# Reading a minibinder's interface with ferredoxin

A proline sits beside a cysteine in a loop of ferredoxin, the small iron-sulfur electron carrier that is our target. Around it lie nonpolar side chains, backbone groups and acidic residues. What should a binder offer such a surface?

Target sequence: MADNSNKVPENVSGSYYVDEECIGCELCVDTAPDNFKMAEDGTHAYVYKQPEGDSETELSDEALSSCPVDAIGDDG

Starting minibinder, 88 residues: SPEKMKELVNIIKALYRSVKSDEDREAIKRFARVLFEDVEAAREILDELVERFADDEDLRDIVERIKEVFEENFEEVREFVKAMRARR

Folding the sequences together gives this model.
């Protein structure tokens, strides 16, 4: 489970976030490109827009469930 | 197929949740990082991971399941990663 006390700084406010365990694999960006993007230095992902509507929420939940290192949370 | 990649990732996630030490977490992160860059190179790191957890019955069962799914679906996983990287 991701750690909402250890969020990467670029996340916009809201329920979804990326924490510092992120390995930069880009799977979440591939899965939910409307909500996740890579930091400028390429070292991690972050939430740049909270999911809007059912489609974005479904894809963001898929990104959360598919993170191999549990770095995405929805309790932020 | 995206389904086989998702199955593999879910088992990796189960291993990651089960280990307690920072060293073990870093070993799994190293494997996952390479998996999403070069699936052929990831095979060798996975063999190291199997050896790493050989003496813990529960962790061994999980990592051997990762190995089984990875090897049974190697081409599909490789093509998924190749396609994902091509979209970057």
């Amino acid at each position: 489970m991701a750690d909402n006390s250890n969020k990467v700084p670029e996340n916009v406010s809201g329920s979804y976030y990326v924490d510092e365990e992120c390995i930069g694999c880009e799977l979440c960006v591939d899965t939910a490109p409307d909500n996740f993007k890579m930091a400028e230095d390429g070292t991690h992902a972050y939430v740049y827009k909270q999911p809007e509507g059912d489609s974005e929420t479904e894809l963001s939940d898929e990104a959360l469930s598919s993170c191999p290192v549990d770095a995405i949370g929805d309790d932020g | 197929s995206p389904e086989k990649m998702k199955e593999l990732v879910n088992i990796i996630k189960a291993l990651y949740r089960s280990v307690k030490s920072d060293e073990d977490r870093e070993a799994i992160k190293r494997f996952a990082r390479v998996l999403f860059e070069d699936v052929e190179a990831a095979r060798e790191i996975l063999d190291e991971l199997v050896e790493r957890f050989a003496d813990d019955e529960d962790l061994r069962d999980i990592v051997e399941r990762i190995k089984e799914v990875f090897e049974e679906n190697f081409e599909e996983v490789r093509e998924f990663v190749k396609a994902m990287r091509a979209r970057r």

At the start, the binder's helix 1 lies against that proline, target P68, while helix 2 meets target I23 and C25, and helix 4 reaches target L27 and D30. Every structure and outcome here is computed, and none is measured. Each candidate adds mutations to the incumbent, the best design so far, and is compared with it.

## F36Y

Binder F36, in helix 2, rests against target C25 and L27. What does adding a hydroxyl do?

Predicted affinity is lower, so phenylalanine stays. Tyrosine touches the same residues, and its polar tip may be a poor match for their nonpolar surface.

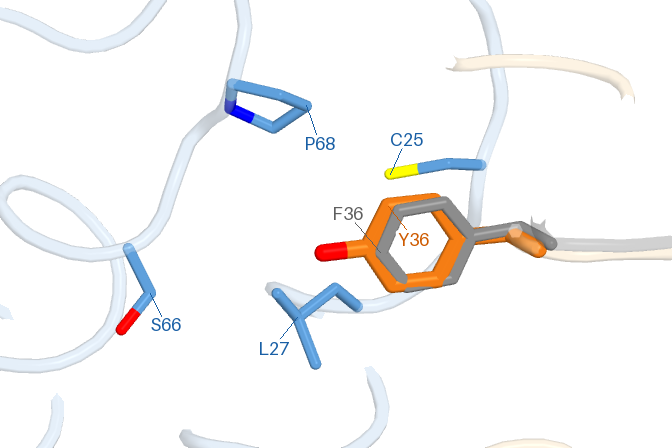
F36Y near target C25, L27, S66 and P68, with the old side chain gray, the new one orange and target residues blue. In every panel, a dashed line is a polar contact in that particular model; a bond that most other predictions lack is treated as absent in the text.

## V9L+R33K

V9 in helix 1 touches target S66 and P68, and R33 in helix 2 leans on target I23. Do two conservative mutations matter?

The candidate is predicted to bind more tightly and becomes the incumbent. L9 keeps the contact with target P68, now joined by binder I12 and K13, while K33 only grazes target I23. Better coverage of the proline ring may be the reason, though neither mutation is tested alone.

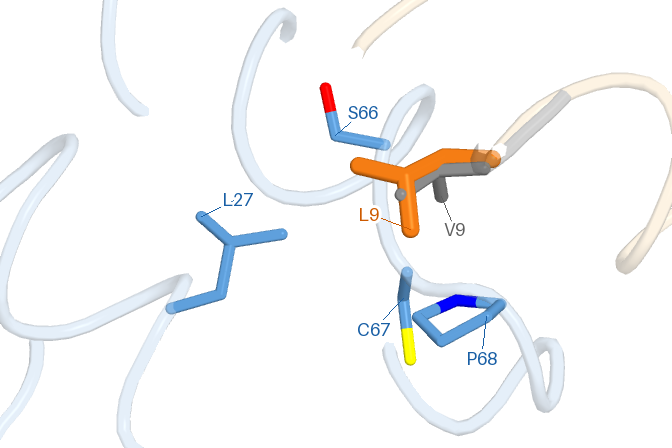
V9L beside target L27, S66, C67 and P68.

## F36M

Can flexible methionine stand in for the binder's F36 ring against target C25 and L27?

Predicted binding is sharply reduced, and the mutation is dropped. No reliable pose emerges, so we can only infer that this arrangement of the interface depends on the ring's shape.

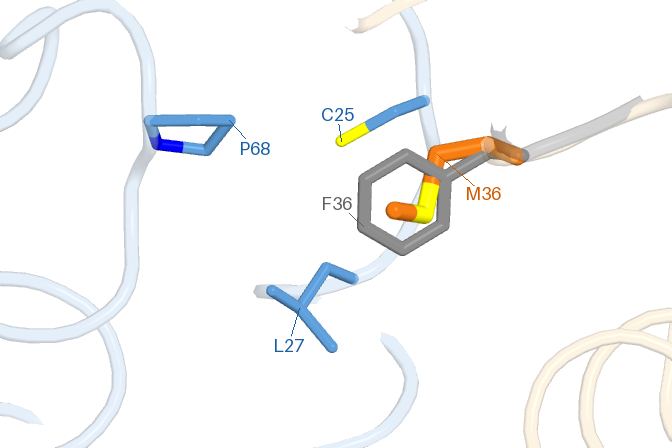
F36M laid onto the incumbent's pose, near target C25, L27 and P68.

## L9E+K29L

Binder L9 covers target P68. K29, in helix 2, forms a salt bridge with target E21 and touches I23 and V69. What if the first gains a charge and the second loses one?

The pair is predicted to be severely damaging, and the binder cannot be placed with confidence. A carboxylate against proline could be responsible, as could the removal of the salt bridge.

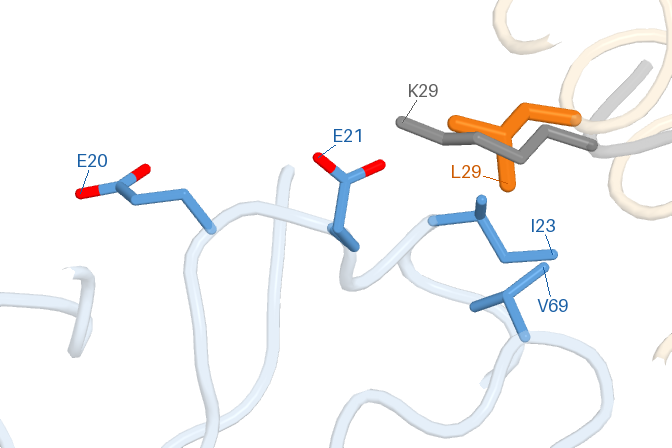
K29L with target E20, E21, I23 and V69.

## K33P+F36Y

Binder K33 brushes target I23, and F36 meets target C25 and L27. How does helix 2 take proline and tyrosine?

This candidate underperforms badly in silico, with no dependable pose. Tyrosine was already unfavorable alone, and proline, which lacks a backbone hydrogen-bond donor, may also disrupt the helix.

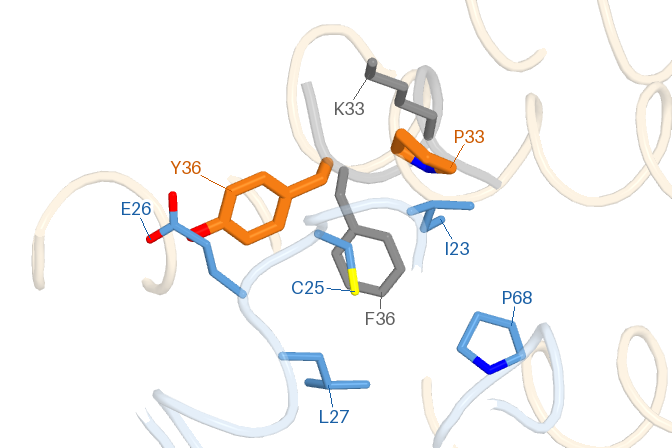
K33P+F36Y laid onto the incumbent's pose, near target I23, C25, E26, L27 and P68.

## N10K+M84P

N10 in helix 1 hardly reaches target S65, whereas M84 in helix 4 lies on target L27 and D30. What follows from lysine and proline here?

Predicted affinity is far lower, and the binder's placement is uncertain. Proline plausibly bends helix 4 and removes useful packing, but a cost from lysine cannot be excluded.

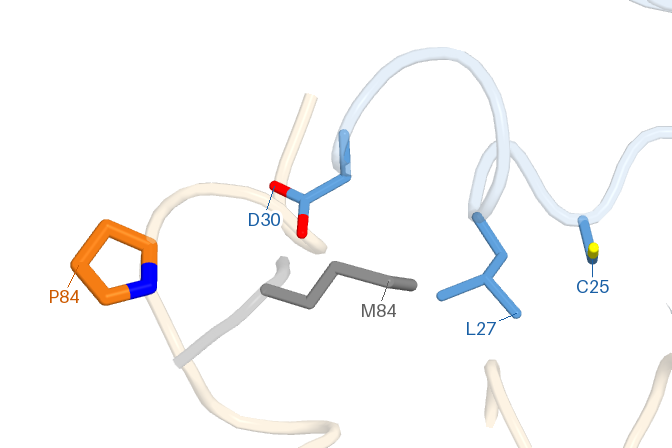
M84P laid onto the incumbent's pose, near target C25, L27 and D30.

## K6R+I12Y

In helix 1, K6 pairs with the charge of target E62, and I12 touches target P68. How do larger side chains fare?

The candidate is predicted to bind more weakly. In a shifted pose, R6 pairs with target E26, while Y12 meets target L27 and hydrogen-bonds to the S66 backbone. These gains may not repay the losses, which include binder L9 against target P68 and binder Y16's hydrogen bond to target E21.

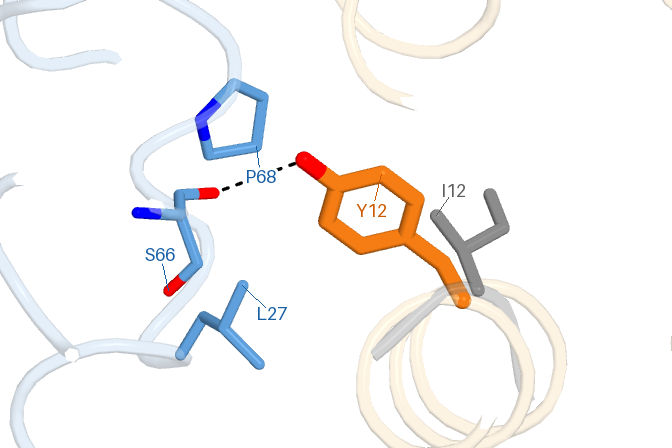
I12Y near target L27, S66 and P68, with the old binder laid onto the new pose.

## Y16E+K33L

Y16 in helix 1 hydrogen-bonds to target E21 and rests on V69, while binder K33 skims target I23. What do glutamate and leucine bring?

They are predicted to be very damaging together, leaving no trustworthy pose. Replacing an aromatic ring with a negative charge near target acids is the likelier cause, although the pair leaves that open.

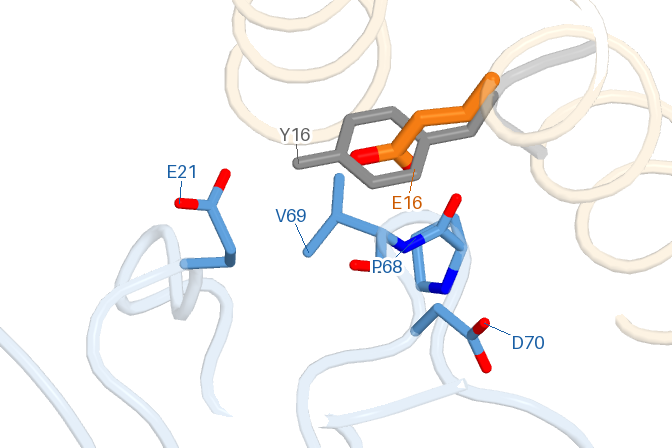
Y16E laid onto the incumbent's pose, near target E21, P68, V69 and D70.

## F36M+M84H

Binder F36 contacts target C25 and L27, and binder M84 contacts target L27 and D30. What happens when both change?

Predicted binding is greatly reduced. M36 retains only target C25, while H84 hydrogen-bonds to that residue's backbone and touches target E26 and L27. Histidine apparently cannot offset the cost seen with F36M alone.

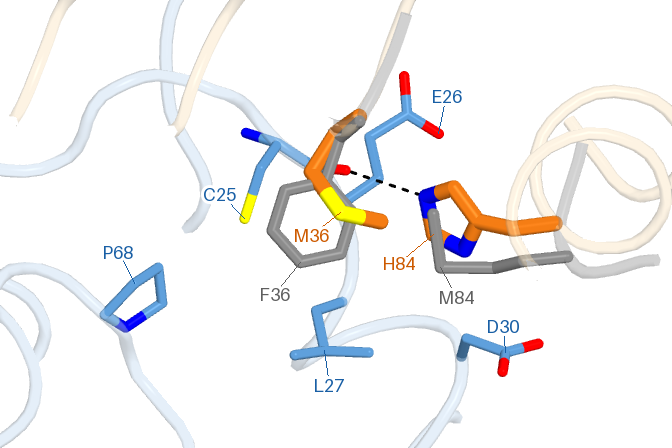
F36M+M84H among target C25, E26, L27, D30 and P68.

## K29R+F36M

Binder K29 bridges to target E21 and touches I23 and V69, while binder F36 sits on target C25 and L27. How does methionine fare alongside arginine?

This pair outperforms the incumbent in silico, and both mutations are carried forward. The pose shifts: R29 keeps the salt bridge and hydrogen-bonds to the backbone of target E20 and E21, while M36 settles on target I23, G24 and C25. Since F36M alone was damaging in the same design, arginine makes the difference, perhaps by anchoring a pose that suits methionine.

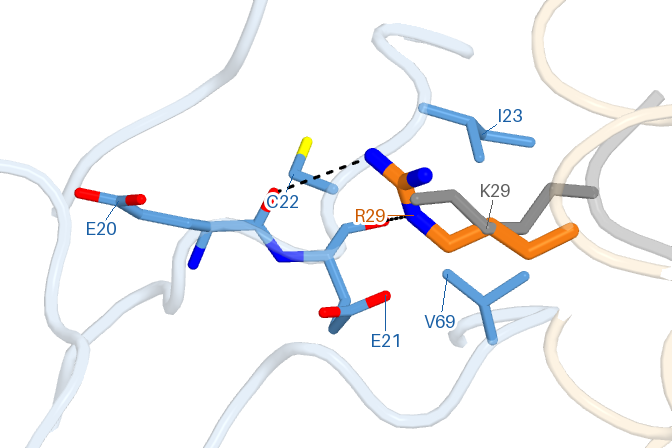
K29R beside target E20, E21, C22, I23 and V69.

## R29Q+R88S

Binder R29 holds target E20 and E21. R88, at the binder's tail, forms a salt bridge with target E26 and hydrogen-bonds to the G24 and G42 backbone. Can neutral polar residues do these jobs?

The candidate is predicted to bind far more weakly, and no convincing pose appears. Losing positive charge and reach against an acidic surface is a reasonable explanation, with each position's share unknown.

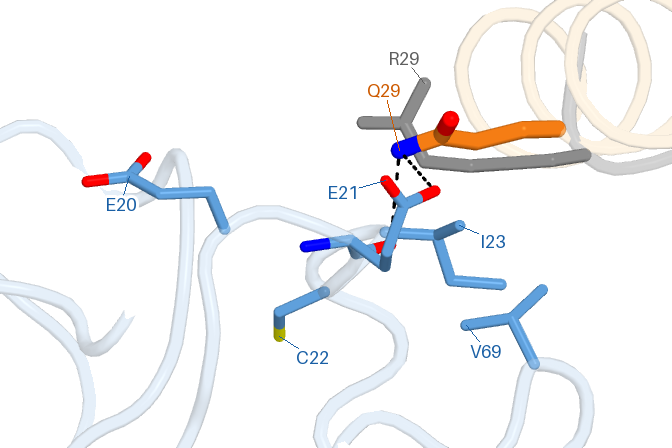
R29Q with target E20, E21, C22, I23 and V69.

## P2S

P2, in the binder's opening loop, makes no lasting contact with the target. Does serine change anything?

Predicted binding is essentially unchanged, and the incumbent stays. Serine finds no steady partner either, as one might expect away from the interface.

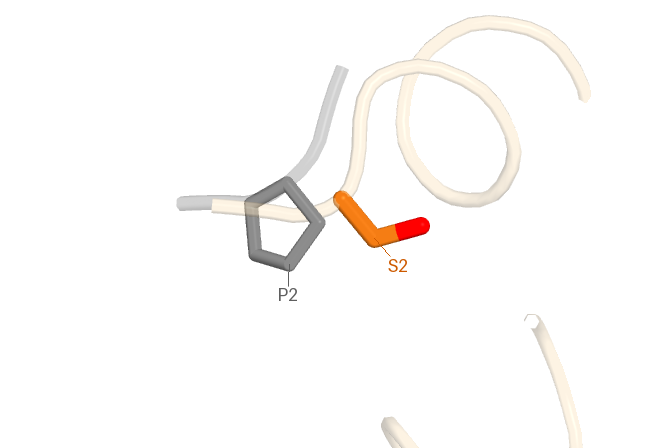
P2S, with no target residue near enough to draw.

## R17H+K33F

R17 in helix 1 forms a salt bridge with target D70 and hydrogen-bonds to the S65 backbone. Binder K33 now lies against target I23. What do rings do in their places?

Predicted affinity is much lower. H17 hydrogen-bonds to target D70 without a salt bridge, F33 scarcely reaches target I23 and G24, and binder Y16 loses its hydrogen bond to the target's V69 backbone. A looser hold around D70 may contribute.

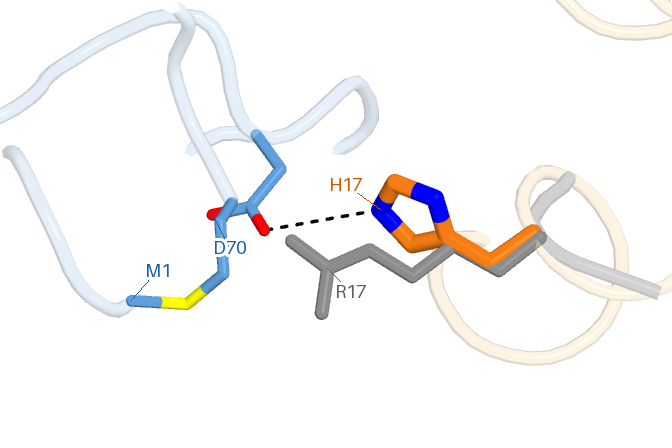
R17H near target M1 and D70, with the old binder laid onto the new pose.

## F80H

F80 in helix 4 touched target L27 until the pose shifted, and now has no stable partner. What should we expect of histidine?

It is predicted to be strongly advantageous, and this candidate becomes the incumbent. H80 has no steady target contact either, although binder M84 gains one with target C25. The contacts do not explain so large an effect.

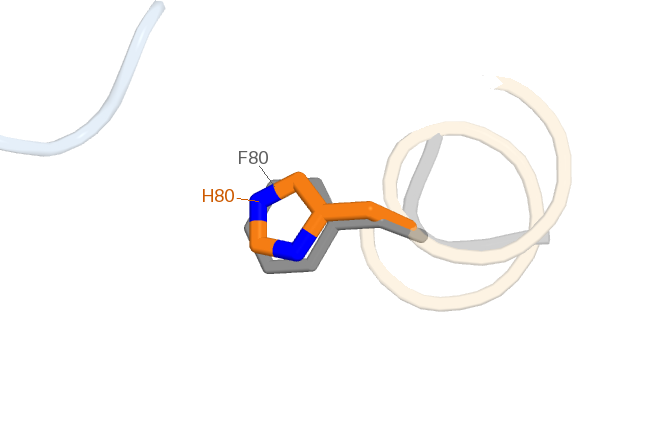
F80H, with no target residue close enough to show.

## Y16A+R17K

Binder Y16 lies over target V69 and D70 and bonds to the V69 backbone, while binder R17 holds target S65 and D70. Will smaller side chains serve?

The candidate underperforms by a wide margin in silico. K17 preserves the salt bridge, but A16 merely brushes target P68, and both positions lose their backbone hydrogen bonds. Charge alone seems insufficient here.

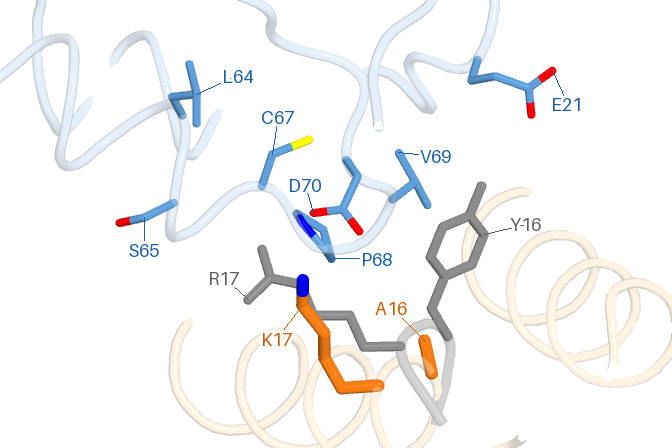
Y16A+R17K near target E21, S65, P68, V69 and D70.

## R17Y+M84L

Binder R17 engages target S65 and D70, and binder M84 now rests on target C25 and E26. How do tyrosine and leucine compare?

Predicted binding is reduced. Y17 hydrogen-bonds to target D70 but offers no positive charge, and L84 makes only glancing contact with target E26. The missing salt bridge or leucine's shorter reach could account for it.

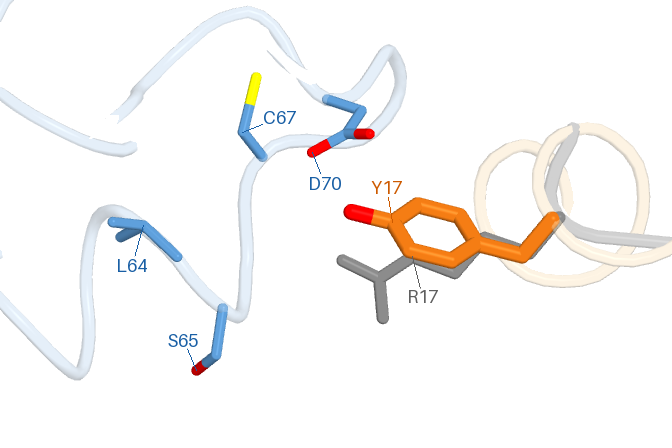
R17Y beside target L64, S65, C67 and D70.

## K6Y+K33I

Binder K6 now touches target L27, and binder K33 touches target I23. Do these positions need lysine?

The mutations are predicted to be tolerated, with no clear gain, so the incumbent stands. Y6 keeps target L27 and adds a hydrogen bond to D30, while I33 stays on target I23. Neither lysine forms a salt bridge in this pose, which may be why uncharged replacements suffice.

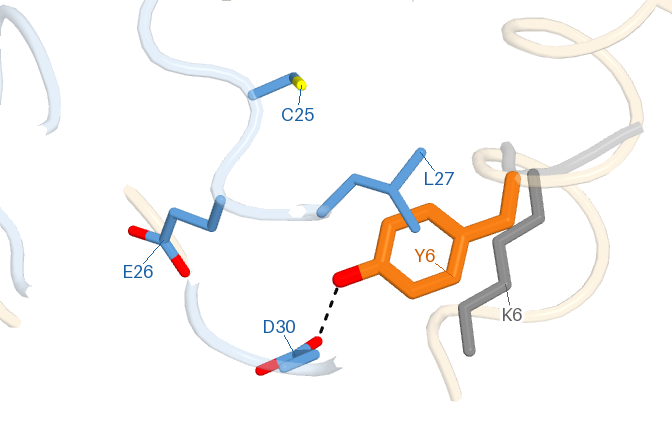
K6Y near target C25, E26, L27 and D30.

## K13R+A32L

K13 in helix 1 lies along target S66 and P68, and A32 in helix 2 meets target I23. What does extra bulk do?

Much weaker binding is predicted. R13 gains hydrogen bonds to the backbone of target S65 and C67, and L32 still touches target I23, but binder R29 loses its backbone bonds to target E20 and E21. The added volume may push that anchor out of position.

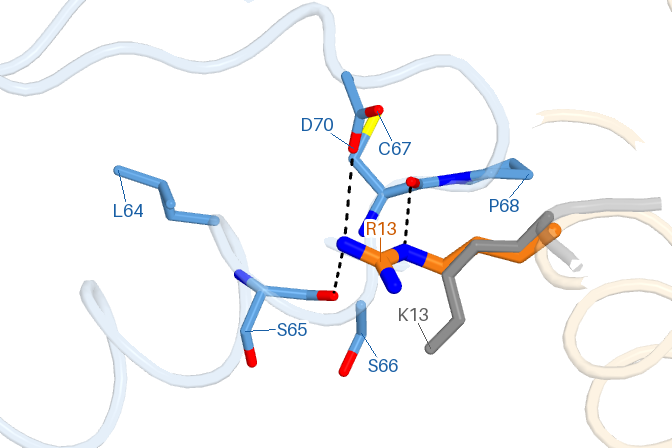
K13R among target S65, S66, C67, P68 and D70.

## What does this target want?

The best design carries V9L+K29R+R33K+F36M+F80H. Its predicted affinity is far higher than the starting design's, and its interface is modelled with confidence.

Final sequence: SPEKMKELLNIIKALYRSVKSDEDREAIRRFAKVLMEDVEAAREILDELVERFADDEDLRDIVERIKEVFEENFEEVREHVKAMRARR

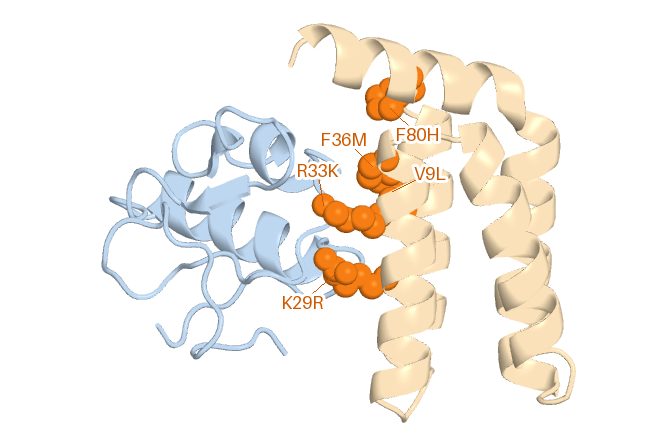
The final complex, with the target pale blue, the binder pale orange and side chains that differ from the start as orange spheres.

The predictions favor arginine at binder positions 17, 29 and 88, where it pairs with target D70, E21 and E26, respectively, and also hydrogen-bonds to target backbone. The evidence is most direct at 29, since the other two change only alongside further mutations.

Between these anchors, the predictions favor nonpolar packing: leucine at 9 against target C25, L27 and P68, tyrosine at 16 over target V69, and methionines at 36 and 84 around target C25. Methionine at 36 is favored only in the company of R29. Histidine is preferred to phenylalanine at 80 for reasons the contacts leave unclear, while positions 2, 6 and 33 accept some variation.

The computed outcomes argue against prolines within the binder's helices, acids at 9 or 16, removing the anchors' charge, and enlarging 13 and 32 together, though all these warnings rest on paired mutations. They also suggest weighing each new hydrogen bond against the contacts it displaces.